Client: What is the starting design, and how does it sit on its target?

Consultant: It is a nanobody against an antibiotic biosynthesis monooxygenase from Alphaproteobacteria. Every structure and outcome here is a computational prediction, with no assay behind it.

Client: The target sequence is: MSGFVIIVDFRLKEGALAAFRPMIDANATASVRDEPGCRRFDVVEPEEEPGRILIYEIYDDAAAFEYHCRTPHFLNFDAQSAPLLNEKKIIRAALVCEGSS

The starting nanobody, numbered sequentially along its chain, is: QVQLVESGGGLVQAGGSLRLSCTASGRTLSDYTVAWFRQAPGKEREFLATVYAENDIKYYMDSVKGRFTISRDKGKNTVYLQMDSLKPEDTAVYYCTARASIYSVTLYWGQGTQVTVSS

Consultant: The binder's CDR2 lies against a helical stretch of the target from Arg70 to Asp78, while CDR3 reaches from Asp78 to the strand carrying Lys88 and Ile90. Framework residues Phe37 and Trp109 rest on target Pro83, and Phe47 on target Ala79 and Gln80. Each variant is compared with the template, the best design so far.

Client: Take I57W with Y59T. Binder Ile57 touches target Arg70, and Tyr59 lies against Pro72 and Leu75 and hydrogen-bonds to Asn76. Is the predicted effect on affinity enhancing, neutral or detrimental?

Consultant: Strongly detrimental, with no reliable pose predicted. Threonine probably cannot cover the surface the tyrosine does, though the bulky tryptophan could also be responsible.

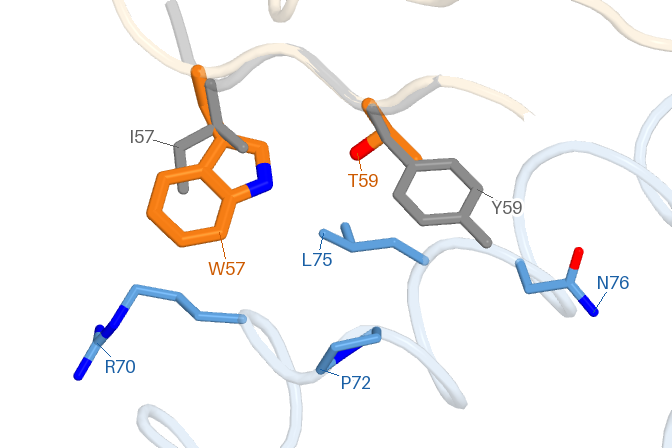
Y59T and I57W on the template's pose near Arg70, Pro72, Leu75 and Asn76, with old side chains gray, new ones orange and target residues blue. In every panel, a dashed line is a polar contact in that particular model; the text goes by what most predictions agree on, which may be fewer bonds.

Client: Would Y59H with L107Y be a predicted gain or loss for binding? Besides Tyr59, this replaces binder Leu107, which rests on target Ala82 and Pro83.

Consultant: A large loss, and the model cannot place the binder with confidence. Histidine is shorter and more polar than tyrosine, while a ring at 107 may crowd the helix.

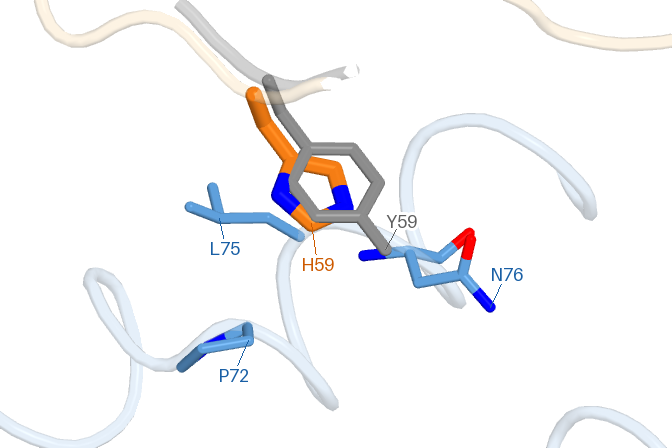
Y59H beside target Pro72, Leu75 and Asn76.

Client: Consider Y52F, Y59F and R99F. Binder Tyr52 touches target Leu75 and hydrogen-bonds to Asp78, Tyr59 bonds to Asn76, and Arg99 pairs with Asp78 and touches Ala82. Is this a modelled improvement or regression in binding?

Consultant: A severe regression, without a dependable pose. Phenylalanine can make none of those polar links, so target Asp78 may be left without a partner.

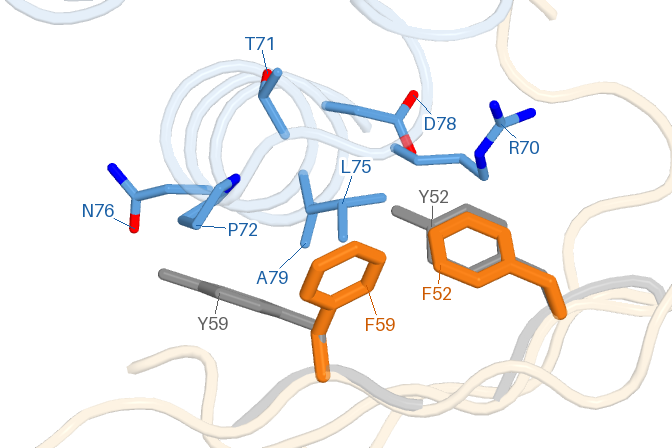
Y52F and Y59F on the template's pose, near target Pro72, Leu75, Asn76 and Asp78.

Client: How would you classify the predicted effect of Y103F alone? Binder Tyr103 lies against target Ile90.

Consultant: About neutral, so the template stays. Phe103 still meets Ile90, suggesting that the ring supplies that contact. Binder Met61 picks up target Gln80, and Ile102 picks up Phe74 and Asp78, to no clear benefit.

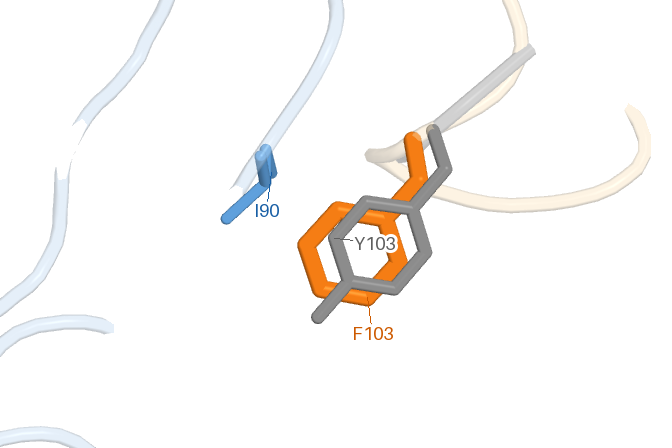
Y103F beside target Ile90.

Client: Binder Arg99 forms a salt bridge with target Asp78, and Ile102 bonds through its backbone to Lys88. Is R99N with I102H an expected gain or loss?

Consultant: A heavy loss, leaving the placement uncertain. Asparagine is too short and lacks the charge to stand in for arginine, a plausible cause, though histidine's share is unknown.

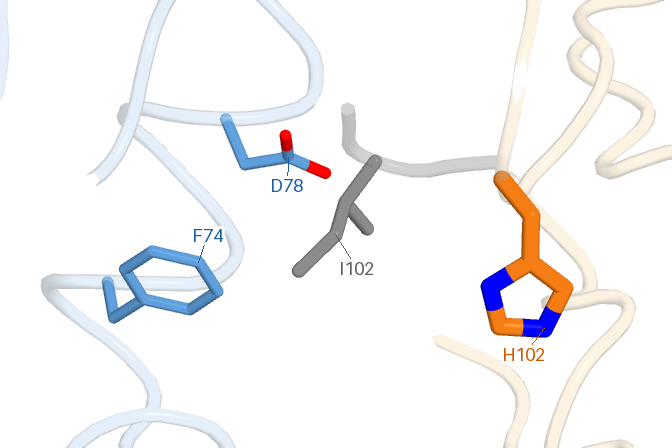
I102H on the template's pose, near target Phe74 and Asp78.

Client: What about T50V, R99N and V105L? Besides Arg99, these replace binder Thr50, which grazes target Ala79, and Val105, which lies along Asn86, Glu87 and Lys88. A predicted improvement or regression?

Consultant: A large regression, again with no trustworthy pose. Removing the charge at 99 is a recurring suspect, but leucine may also be too long beside the strand.

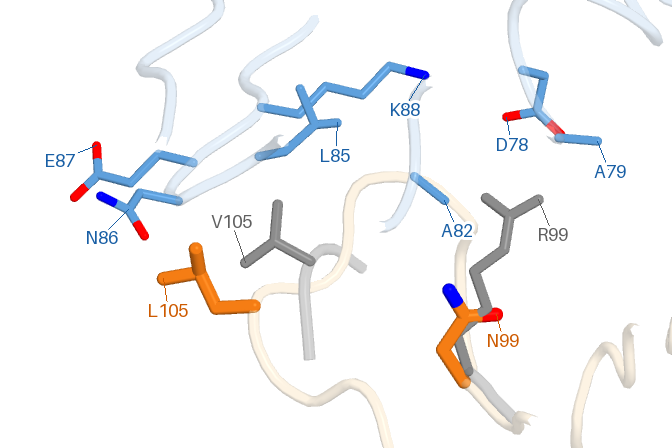
V105L and R99N on the template's pose, near target Asp78, Ala82 and Asn86 to Lys88.

Client: Y52F, I57T and Y59D replace the CDR2 residues touching target Arg70, Pro72, Leu75, Asn76 and Asp78. Is the computed effect enhancing, neutral or detrimental?

Consultant: Very detrimental, and no convincing complex emerges. Aspartate at 59 would put a charge against nonpolar Pro72 and Leu75, which may be part of the trouble.

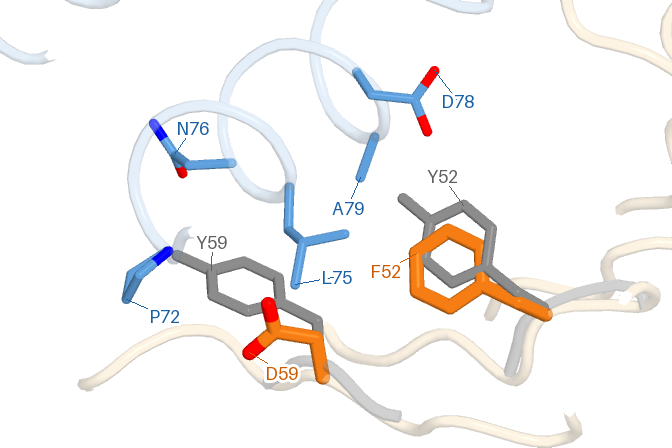
Y52F and Y59D on the template's pose, near target Pro72, Leu75, Asn76 and Asp78.

Client: Would Y52R alone be a predicted gain or loss? It replaces the binder tyrosine that touches target Leu75 and bonds to Asp78.

Consultant: A gain, and it becomes the template. Arg52 keeps Leu75 but bonds to the backbone of target Cys69 instead of to Asp78. Binder Thr50 settles onto Ala79, Ile57 reaches Leu75, and Arg99 adds a bond to Asp78's backbone. Removing the rigid ring may let these neighbours sit closer.

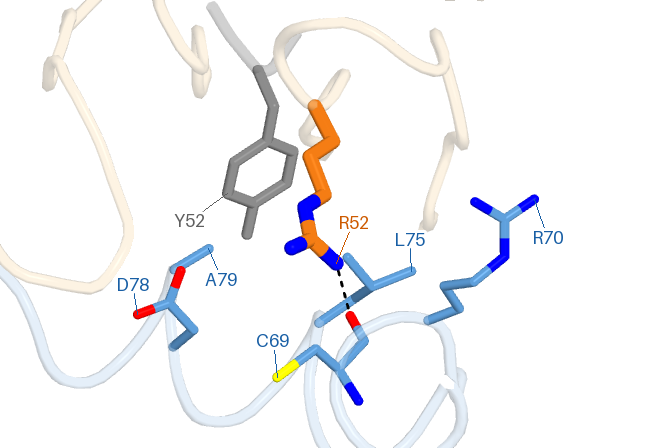
Y52R among target Cys69, Arg70, Leu75, Asp78 and Ala79.

Client: Now I57Y, K58V and V105Q. Binder Ile57 touches target Arg70 and Leu75, Lys58 brushes Leu75, and Val105 spans Leu85 to Lys88. Does modelled binding improve or regress?

Consultant: It regresses sharply, and the pose is unresolved. A ring at 57 or a longer, polar side chain at 105 may fit poorly, but their effects cannot be separated.

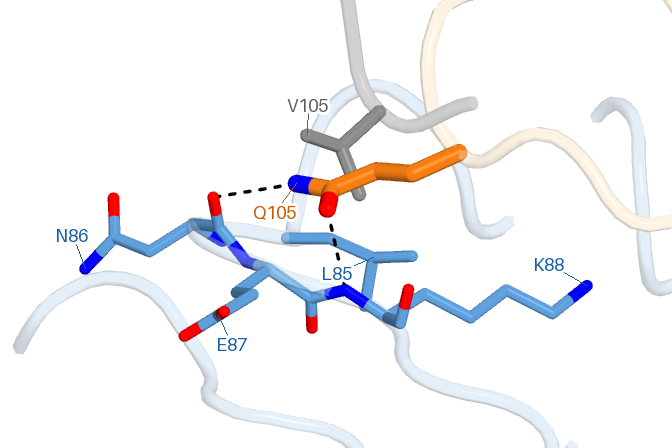
V105Q beside target Leu85, Asn86, Glu87 and Lys88.

Client: I57L with K58T also replaces the isoleucine on target Arg70 and Leu75 and the lysine at Leu75's edge. How does its predicted effect classify?

Consultant: Enhancing, and both replacements carry forward. Leu57 touches the same residues and Thr58 only skims Leu75, so the contacts do not explain the gain.

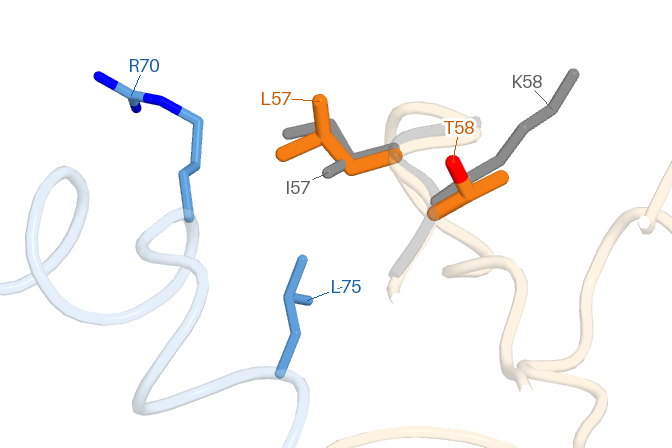
I57L and K58T near target Arg70 and Leu75.

Client: Is R52Y with T58K an expected gain or loss? Binder Arg52 bonds to target Cys69 and touches Leu75, which Thr58 skims.

Consultant: A large loss. Tyr52 touches Leu75 and regains its bond to Asp78, while Lys58 makes no lasting contact. Binder Thr50 loses Ala79, and Arg99 loses Ala82 and its bond to Asp78's backbone. This largely reverses what Y52R brings, suggesting that tyrosine hinders its neighbours, though lysine may contribute.

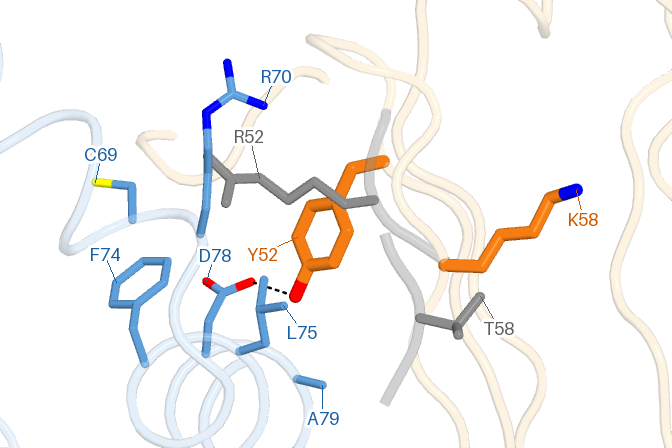
R52Y and T58K near target Cys69, Leu75, Asp78 and Ala79.

Client: Take R52N, N55E and R99K. Binder Arg52 meets target Cys69 and Leu75, Asn55 is just within reach of Arg70, and Arg99 holds Asp78 and Ala82. A predicted improvement or regression?

Consultant: An improvement, and all three enter the template. Asn52 keeps Leu75 without the Cys69 bond, Glu55 forms a salt bridge with Arg70, and Lys99 keeps the Asp78 bridge and Ala82. Binder Thr50 gains Leu75 as Leu57 loses it. The added charge pair is a likely contributor, but no replacement can be credited alone.

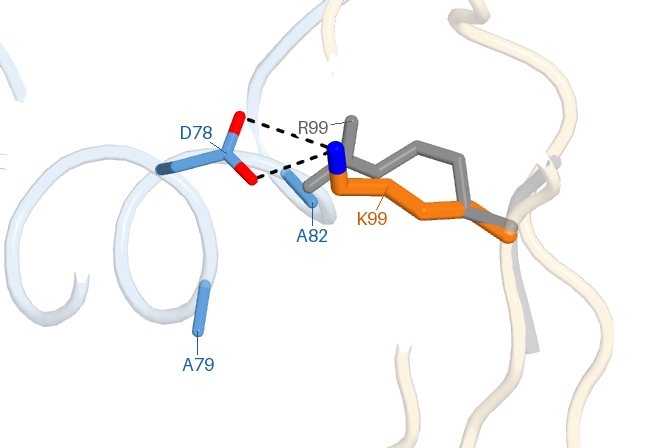
R99K near target Asp78, Ala79 and Ala82.

Client: Binder Asn52 touches target Leu75, and Leu107 covers Ala82 and Pro83. Is N52Y with L107V predicted to be enhancing, neutral or detrimental?

Consultant: Markedly detrimental, with no credible placement. The ring may again obstruct at 52, and valine may be too short to cover leucine's patch.

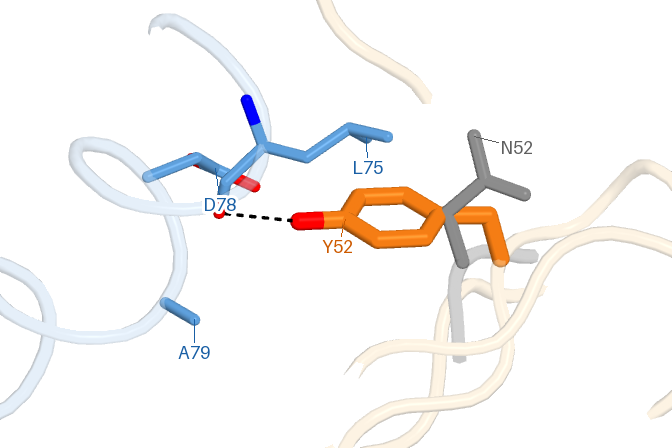
N52Y near target Leu75, Asp78 and Ala79.

Client: Would T50N, L57D and Y103K be a modelled gain or loss? Binder Thr50 touches target Leu75 and Ala79, Leu57 touches Arg70, and Tyr103 lies on Ile90 and now bonds to Arg92.

Consultant: A large loss. Asn50 bonds to Leu75's backbone but gives up the packing. Asp57 pairs with Arg70 while Glu55 loses that bridge, so the pair merely moves. Lys103 still touches Ile90, as Ile102 now does, but loses Arg92, which its charge may repel. Binder Phe47 also loses Asn76, and Lys99 no longer packs against Asp78.

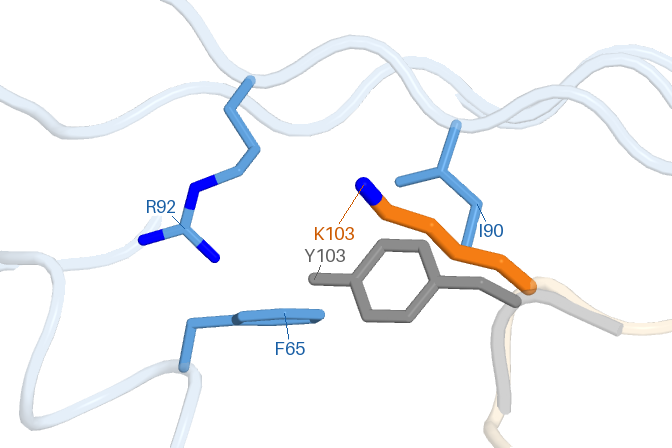
Y103K near target Phe65, Ile90 and Arg92.

Client: Consider A35I, N52I and L107I. Binder Ala35 grazes target Ala79, Asn52 touches Leu75, and Leu107 covers Ala82 and Pro83. Is binding expected to improve or regress?

Consultant: To regress badly. Ile35 and Ile52 meet Leu75, and Ile107 trades Pro83 for Ala79. Binder Phe37 moves from Pro83 to Ala79 and Gln80, and Phe47 leaves those for Pro72. The framework appears to slide along the helix, perhaps pushed by the added bulk.

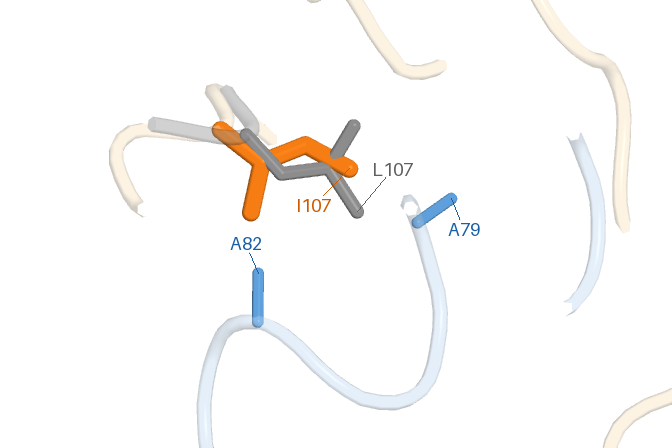
L107I near target Ala79 and Ala82, with the old binder laid onto the new pose.

Client: N52Y with K99R replaces the binder's asparagine on target Leu75 and its lysine on Asp78 and Ala82. How would you classify the computed effect?

Consultant: Strongly detrimental. Tyr52 touches Leu75 and bonds to Asp78, and Arg99 keeps the salt bridge but not the packing. Binder Leu57 regains Leu75, yet Thr50 loses Leu75 and Ala79, and Phe47 loses Asn76. Arginine at 99 works in earlier templates, so tyrosine displacing its neighbours is the likelier cause.

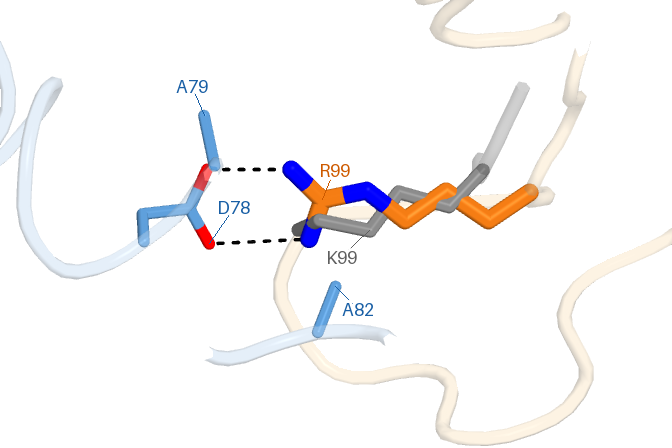
K99R near target Asp78, Ala79 and Ala82.

Client: Are E55Y, L57E and Y103F a predicted gain or loss? Binder Glu55 pairs with target Arg70, Leu57 touches it, and Tyr103 meets Ile90 and Arg92.

Consultant: A loss. Tyr55 bonds to target Glu66 and leans on Arg70, while Glu57 takes over the salt bridge and touches Leu75. Phe103 keeps Ile90 but cannot bond to Arg92, and Lys99 loses its packing on Asp78. Since Y103F alone is neutral on the starting design, the CDR2 replacements may matter more, although the Arg92 bond is absent from that comparison.

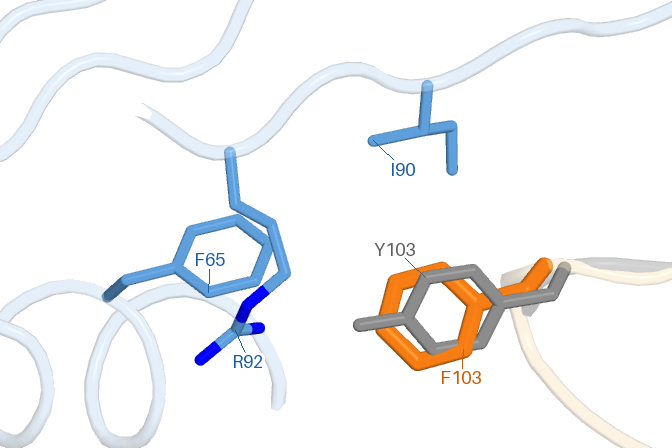
Y103F near target Phe65, Ile90 and Arg92.

Client: Take I102D, V105W and L107Y. Binder Ile102 touches target Phe74 and bonds through its backbone to Lys88, Val105 meets Leu85 and Glu87, and Leu107 covers Ala82 and Pro83. A modelled improvement or regression?

Consultant: A steep regression, with no settled pose. A charge beside Phe74 and large rings in place of compact side chains could each disturb CDR3.

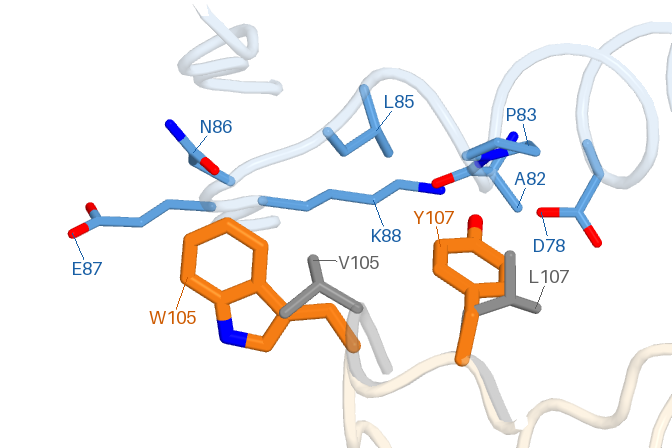
V105W and L107Y on the template's pose, near target Ala82, Pro83, Leu85 and Glu87.

Client: Which design is best overall?

Consultant: The template carrying Y52N, N55E, I57L, K58T and R99K. It is predicted to bind far better than the start, with a confidently modelled interface.

Its sequence is: QVQLVESGGGLVQAGGSLRLSCTASGRTLSDYTVAWFRQAPGKEREFLATVNAEEDLTYYMDSVKGRFTISRDKGKNTVYLQMDSLKPEDTAVYYCTAKASIYSVTLYWGQGTQVTVSS

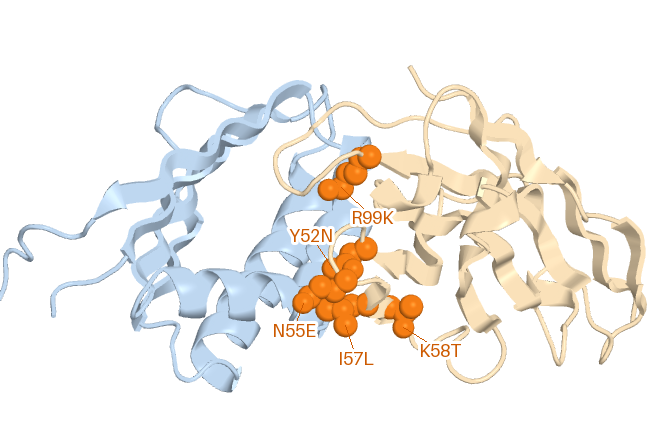
The final complex, target pale blue and binder pale orange, with side chains that differ from the start as orange spheres.

Client: What does this target want from a binder?

Consultant: The predictions favor opposite charges facing target Arg70 and Asp78, supplied by binder Glu55 and by lysine or arginine at 99. Around target Leu75, they favor asparagine or arginine over tyrosine at 52, with Thr50, Leu57 and Tyr59 packing nearby. In CDR3, the favored designs keep aliphatic Ile102, Val105 and Leu107, plus an aromatic ring at 103 against target Ile90. Framework Phe37, Arg45 and Trp109 gather around target Pro83, while Phe47 covers Asn76, Ala79 and Gln80.

The predictions argue against losing the charge at 99, replacing Tyr59, placing rings or acids at 57, and altering 102, 105 or 107, though all those warnings rest on combined replacements. An extra hydrogen bond or salt bridge appears to be worth little when it costs the surrounding packing.